Recognition of a helical surface on ELI1 by a minibinder

A phenylalanine offers its aromatic ring amid aliphatic and small polar side chains on the target, pentatricopeptide repeat-containing protein ELI1 from rosids. The sequence used may be a single domain of that protein. All structures and binding effects described here are computed, and none is measured.

Target: MLHYQVIKLGFDSDLYVKTGLVDVYARRGDVGSARLTFERMPEKSLVSLTTMLTCYAKHWELKEARSLFDGMVKKDVVCWNVMIDGYAQHGMPNEALLGALESGRWLHSYVDNNDIQVNVRLATALIDMYNKCGSLEDARLVFDKISDKDVVGWNSMILGYALHGLSQVALELFNEMLEA

Starting binder, 67 residues: MSKKEKLFKKIKNILENLIEYLKRIYPEDKNSPIYKFLKTMFKDFDKYSPKKKEEFGELLEQLKKII

Backbone model:
């Protein structure tokens, strides 16, 4: 996938092409080719790092995702969302669910300890993760801290209660959303 | 039938299909937590305001992504 114009533009253009290749391979689900292309890049941008992180998380390579995430010097909201979404996607036996909860709590604590601004997108991902791990109390604490709740955030908490047998609480929260 | 009435019929049909789907997944537990919630909403659906019906539609779409 080399164009004469890209080659003429030099080394920076080569990095853009390789970042694009990582993205193409990742979107196709070709984790192996994405990884090889990524590992051979002489420099890795935040974009290429986040692309590879998303590839790992989406394809249940969470150990690889965490290893890459831990090594990133700069972490923006996108990379935090990718990690939390990856952990939230686990539909797992109870033992794996406990491991997912511990990892999610670690990630949540990391956000707090680094003063990362929690926007609605990140908060909703945390709520979804805690709901899936069975920690409604932690999910509710995150939910209550959101200043500008959107429909997705409201519904995440409502469904958390409903899926865990607290149907009356879910109904009350749904009615509360309508009043907001 | 107006566009909103067609929408509300569609939402109610989605709800019925989810209830039937859950019955197939959990045949020995008709009282699964989410089943009770959906049945309660279904019983009263026709009485809901248009706003409540629309917001419930959004909730159902989000629930479908989880199941």
């Amino acid at each position: 996938m080399l164009h004469y114009q890209v080659i003429k533009l030099g080394f920076d253009s080569d990095l853009y092409v390789k970042t694009g290749l990582v993205d193409v391979y990742a979107r196709r689900g070709d984790v192996g080719s994405a990884r090889l292309t990524f590992e051979r890049m002489p420099e890795k941008s935040l974009v290429s790092l986040t692309t590879m992180l998303t590839c790992y998380a989406k394809h249940w390579e969470l150990k690889e995702a965490r290893s890459l995430f831990d090594g990133m010097v700069k972490k923006d909201v996108v990379c935090w969302n990718v990690m939390i979404d990856g952990y939230a996607q686990h539909g797992m036996p109870n033992e794996a669910l406990l491991g997912a909860l511990e990892s999610g709590r670690w990630l949540h604590s990391y956000v707090d300890n680094n003063d990362i601004q929690v926007n609605v997108r990140l908060a909703t991902a945390l709520i979804d993760m805690y709901n899936k791990c069975g920690s409604l109390e932690d999910a509710r604490l995150v939910f209550d801290k959101i200043s500008d709740k959107d429909v997705v955030g409201w519904n995440s908490m409502i469904l958390g209660y409903a899926l865990h047998g607290l149907s009356q609480v879910a109904l009350e929260l749904f009615n509360e959303m309508l009043e907001a | 039938m107006s566009k909103k009435e067609k929408l509300f019929k569609k939402i109610k049909n989605i709800l019925e299909n989810l209830i039937e789907y859950l019955k197939r997944i959990y045949p020995e537990d008709k009282n699964s937590p989410i089943y009770k919630f959906l049945k309660t909403m279904f019983k009263d659906f026709d009485k809901y305001s248009p706003k409540k019906k629309e917001e419930f539609g959004e909730l159902l779409e989000q629930l479908k992504k989880i199941i």

That phenylalanine is Phe174, and the site around it consists of helical stretches on either side of a turn at Gly165. The binder's second helix lays Pro33, Ile34, Phe37, Thr40 and Met41 along the target from Ala162 to Phe174. Its third helix meets target Phe174 and Leu178 through Lys52 and Glu55, and target Leu159 through Leu59, Gln62 and Leu63. Every swap is in the binder, and each variant is compared with the reference, the best design so far, beginning with the starting binder.

1. K4E/M41F is predicted to diminish binding sharply. Binder Met41 rests against target Leu171 and Phe174, while Lys4, in the first helix, has no lasting contact with the target. The variant cannot be placed with confidence, so its contacts give no explanation. Either the charge reversal or the stiffer ring could be responsible, and both swaps are dropped.

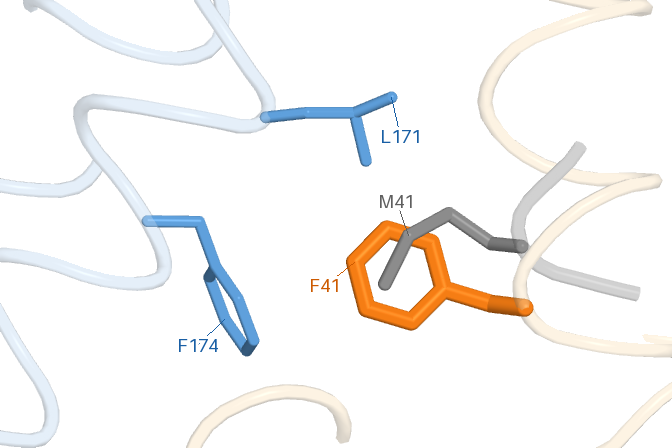
M41F beside target Leu171 and Phe174, with the old side chain in gray, the new one in orange and target residues in blue. Dashes in these pictures mark polar contacts in a single prediction; the text counts only contacts that most of the models share.

2. E28N/M41F/Y48M/E58A ranks higher and becomes the reference. Binder Phe41 keeps methionine's partners, target Leu171 and Phe174, and may cover them better with its broad ring. Loop positions 28 and 48 stay clear of the target, position 58 still only grazes target Val151 and Asn155, and binder Lys52 loses its hydrogen bond to target Asn175. No swap can take sole credit, but Phe41 is evidently acceptable here, which casts suspicion on K4E in variant 1.

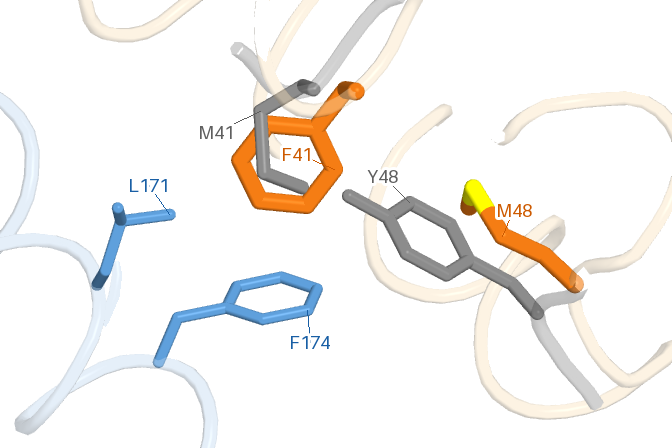
M41F and Y48M, shown with target Leu171 and Phe174.

3. With I34E/K36L/F56M/Q62R, predicted binding is much weaker, and no reliable pose emerges. In the reference, binder Ile34 sits against target Ala162 and Leu163, a poor setting for a carboxylate. Binder Gln62 hydrogen-bonds to target Ser156 and the backbone of Val152, an arrangement that the longer arginine may not reproduce. Binder Lys36 and Phe56 make only glancing contacts, so the other swaps are the likelier causes.

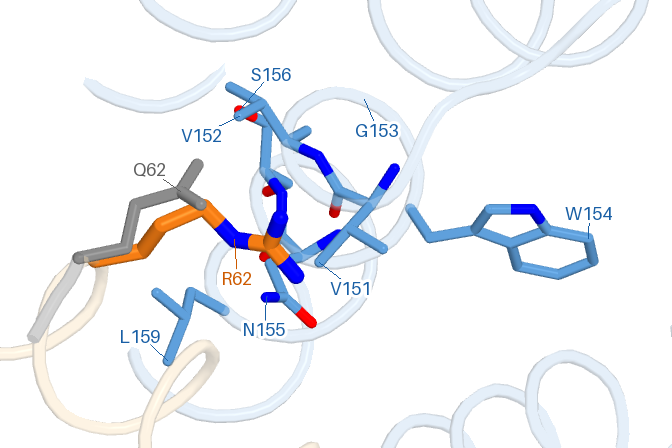
Q62R laid onto the reference pose, near target Val152, Asn155, Ser156 and Leu159.

4. F37M/K52I ranks far lower. The reference sets binder Phe37 among target Ile158, Ala162, Ala170 and Leu171, where the small alanines plausibly leave room for a ring. Binder Lys52 lies along target Phe174 and Leu178. Methionine may fill the first space poorly, and isoleucine lacks lysine's reach, but without a dependable pose these remain inferences.

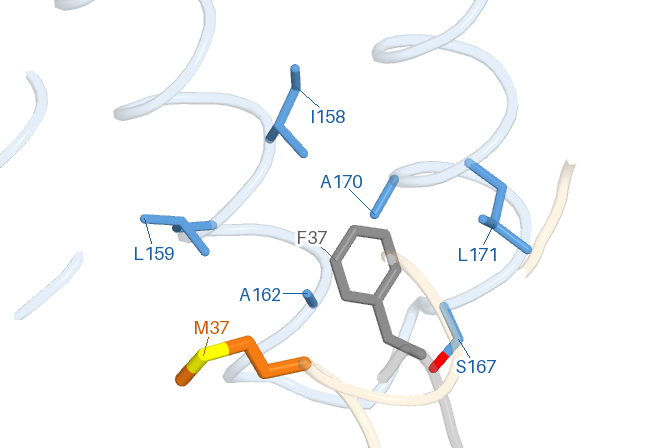
F37M superimposed on the reference pose, among target Ile158, Ala162, Ala170 and Leu171.

5. The modelled interaction gets much weaker with F41L/F42L. Binder Leu41 still meets target Leu171 and Phe174, position 42 has no steady target contact before or after, and binder Lys52 even regains its hydrogen bond to target Asn175. The contacts therefore do not explain the loss. Leucine may fit less closely at 41, or removing neighboring rings may unsettle the binder's own packing.

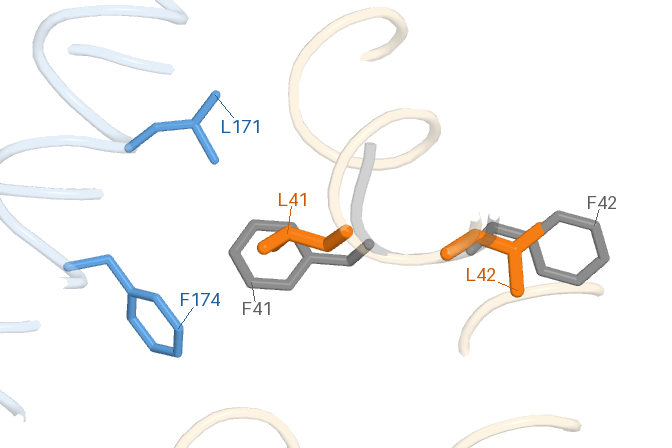
F41L and F42L, with target Leu171 and Phe174.

6. L59I/L63I is predicted to diminish binding greatly, leaving the binder's placement uncertain. Binder Leu59 normally bridges the target helices, touching Asn155, Ile158, Leu159 and Phe174, while binder Leu63 adjoins target Leu159. Isoleucine is as large and as nonpolar as leucine, but it branches nearer the backbone and favors helices less. Shape thus seems to matter at one or both positions.

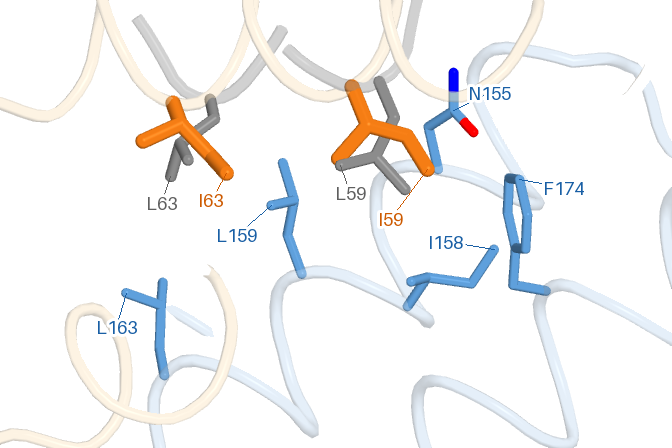
L59I and L63I beside target Asn155, Ile158, Leu159, Leu163 and Phe174.

7. For K36R/F41Y/L59Q/I66M, predicted binding is far weaker, and the model settles on no trustworthy pose. The swaps bring a hydroxyl to the binder ring facing target Leu171 and Phe174, and an amide to the largely nonpolar seat of binder Leu59. Burying either without a partner could be costly. Binder Ile66, against target Leu159 and Leu163, and the peripheral Lys36 change too, so the cause is unresolved.

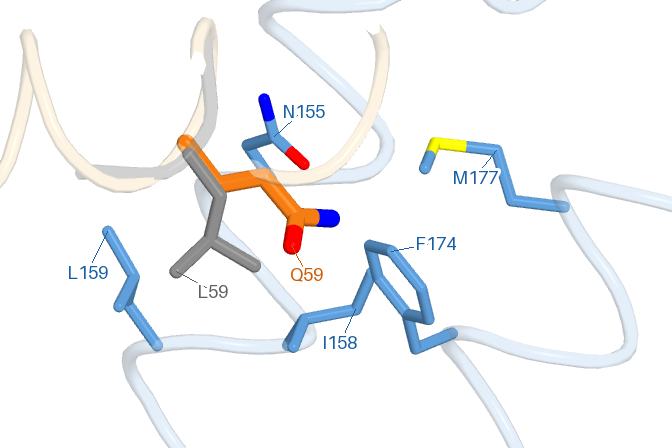
L59Q placed on the reference pose, with target Asn155, Ile158, Leu159 and Phe174.

8. P33V/F41M/E55Q/L63S ranks lower, and the binder shifts on the target. Binder Pro33 fits against target Leu163, His164 and Gly165, whereas valine only brushes this turn. Binder Met41 and Ser63 keep their predecessors' partners, though serine offers target Leu159 little nonpolar surface. Binder Gln55 adds target Met177 to its contacts with Phe174 and Leu178, and binder Gln62 gains a hydrogen bond to target Asn155. These additions apparently fail to offset looser packing elsewhere.

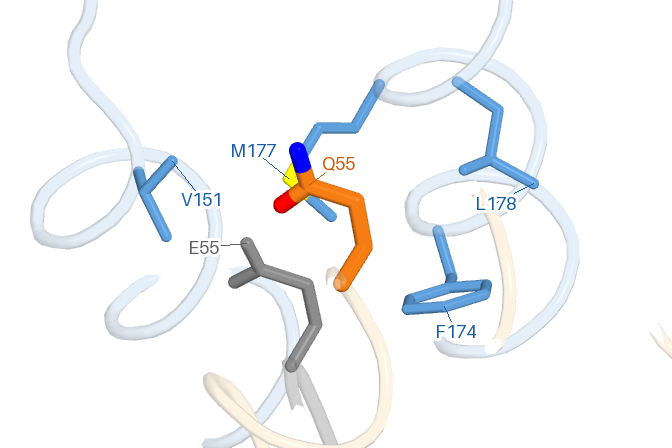
E55Q near target Val151, Phe174, Met177 and Leu178.

9. I34L/F41Y/F56H/L59F makes the modelled interaction much weaker, with no credible pose to inspect. A ring at binder position 59 may crowd the space that leucine occupies between target Ile158, Leu159 and Phe174. Tyrosine again adds a hydroxyl at 41, histidine makes position 56 more polar, and leucine reshapes the contact of position 34 with target Ala162 and Leu163. Any of these could contribute.

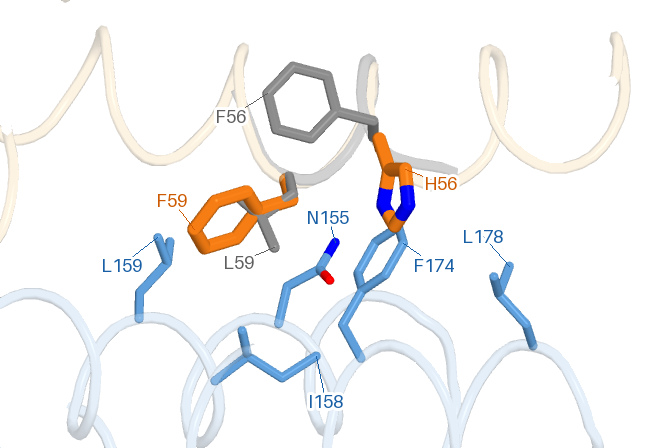
L59F and F56H overlaid on the reference pose, with target Ile158, Leu159, Phe174 and Leu178.

10. I34V/F37W/K52I/Q62M ranks far below the reference, and its position on the target is unresolved. Valine shortens the binder side chain facing target Ala162 and Leu163, while tryptophan enlarges the ring beside target Ala170. Methionine cannot supply the hydrogen bonds that binder Gln62 makes to target Val152 and Ser156. K52I recurs from variant 4, again alongside a swap at 37, so its own effect stays unknown.

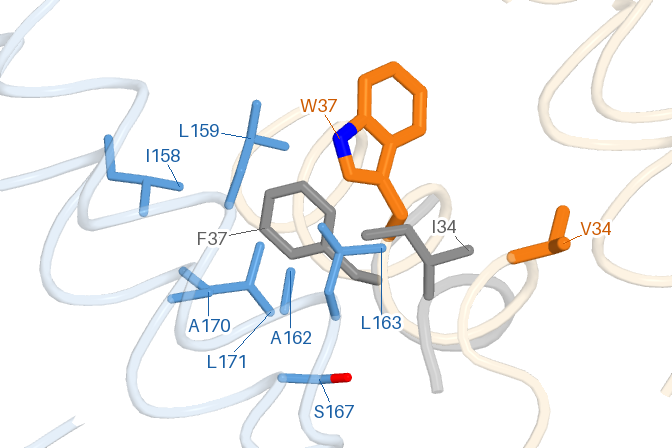
F37W and I34V laid onto the reference pose, near target Ala162, Leu163, Ala170 and Leu171.

11. Predicted binding is much weaker with P33Y/F37W, and the pose moves. Binder Trp37 retains target Ile158, Ala162 and Ala170 and hydrogen-bonds to the backbone of Ser167, but loses Leu171, as does binder Phe41. Binder Tyr33 keeps target His164 and Gly165 while giving up Leu163. The larger rings seem to displace the second helix, at a cost that the new hydrogen bond does not repay.

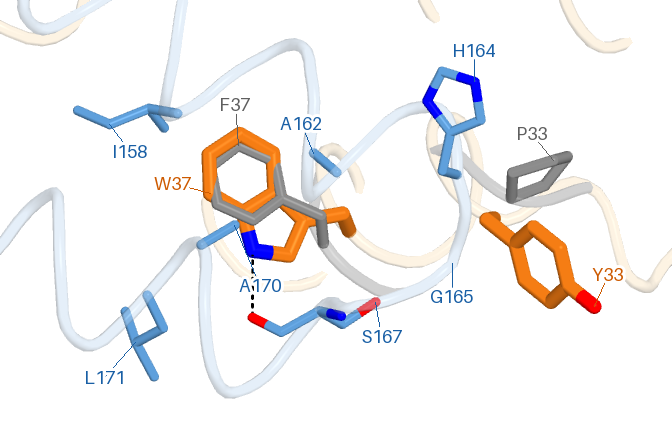
F37W and P33Y with target Ile158, Ala162, His164, Gly165, Ser167, Ala170 and Leu171.

12. T40I/E55N is predicted to boost binding, and both swaps enter the reference. Binder Ile40 meets target Leu171 as threonine does, but with a wholly nonpolar side chain. Binder Asn55 keeps target Phe174 and Leu178 and adds Met177, without glutamate's charge. Both changes plausibly suit this hydrophobic patch, although their shares cannot be separated. Gln55 also reaches Met177 in the lower-ranking variant 8, so that contact is no guarantee of a gain.

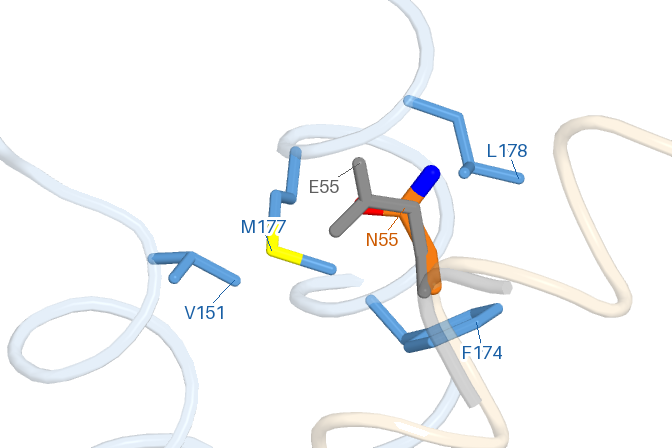
E55N beside target Val151, Phe174, Met177 and Leu178.

13. I25K/N55Y/F56L/A58Q ranks about level with the reference and is not retained. Binder Tyr55 and Gln58 both come to rest on target Val151, while Leu56 has a fainter contact with target Phe174 than Phe56 has. Position 25 remains off the interface. The backbone of binder Pro33 gains a hydrogen bond to target Ser167, and target Leu171 trades binder Ile40 for Phe37. Gains and losses may simply cancel.

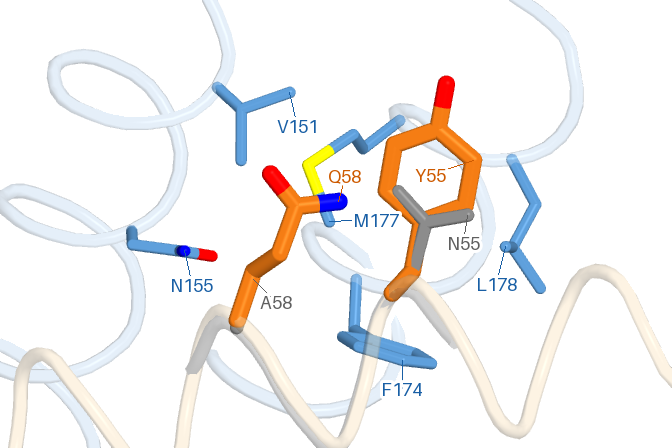
N55Y and A58Q with target Val151, Asn155, Phe174, Met177 and Leu178.

14. L7M/K9I leaves predicted binding essentially unchanged, and the reference stands. Both positions lie in the binder's first helix, and neither the old nor the new side chains hold a contact with the target, which is consistent with the lack of effect.

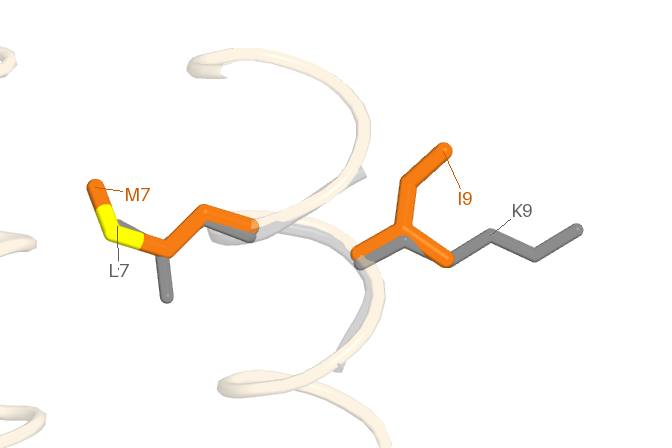
L7M and K9I, with no target residue near enough to be drawn.

15. With F42L/N55F, the modelled interaction stays about as strong, and neither swap is kept. Binder Phe55 touches the same target residues as asparagine, Phe174, Met177 and Leu178, so the ring brings no evident benefit. Position 42 still lacks a steady target contact. The tolerance of F42L here points to F41L as the likelier cause of the loss in variant 5, although the backgrounds differ.

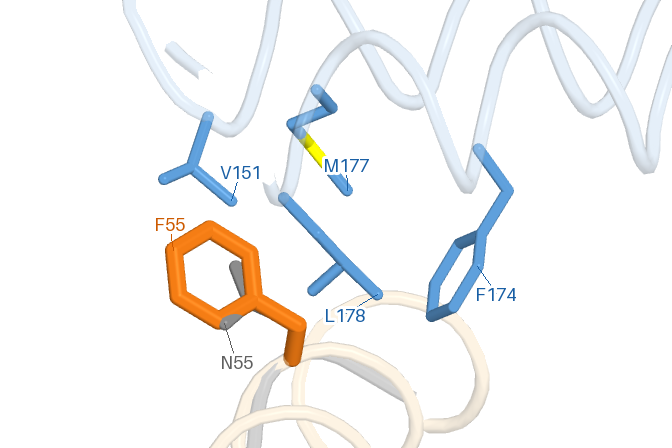
N55F near target Val151, Phe174, Met177 and Leu178.

The best design is variant 12, which carries E28N/T40I/M41F/Y48M/E55N/E58A. It ranks far higher than the starting binder, and its interface is predicted with confidence.

Final binder: MSKKEKLFKKIKNILENLIEYLKRIYPNDKNSPIYKFLKIFFKDFDKMSPKKKENFGALLEQLKKII

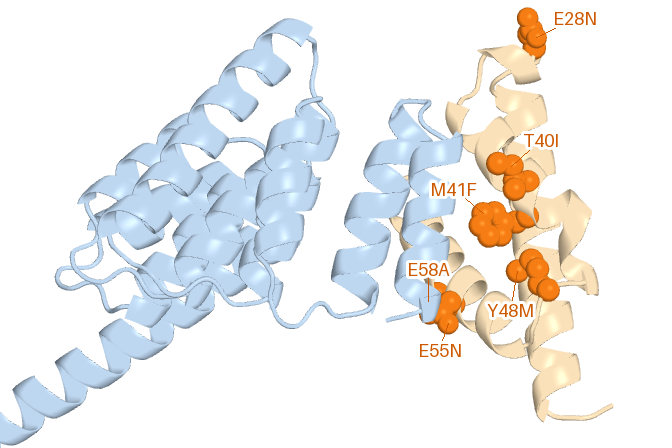
The final complex, with the target in pale blue, the binder in pale orange and side chains that differ from the start as orange spheres.

The predictions favor a closely fitted nonpolar face on the binder's second and third helices. Phe37 covers target Ala162 and Ala170, Phe41 meets target Leu171 and Phe174, and Leu59 spans target Ile158, Leu159 and Phe174. Around them, the favored binder keeps compact Pro33 at the target's turn, and aliphatic Ile34, Ile40, Leu63 and Ile66 against the target's leucines. At the edges, binder Gln62 hydrogen-bonds to target Ser156 and the Val152 backbone, Lys51 bonds to the target Leu178 backbone, and Lys52 lies across target Phe174 and Leu178. Binder position 55 is more permissive, with uncharged asparagine, tyrosine and phenylalanine all appearing in designs of similar rank.

Because the swaps come in groups, the cautions are inferences. The predictions argue against a larger or a flexible side chain at binder position 37, leucine or tyrosine at 41, any tested replacement at 34 or 59, and loss of the amide at 62. They favor preserving the shape of the nonpolar fit over adding hydrogen bonds at its expense.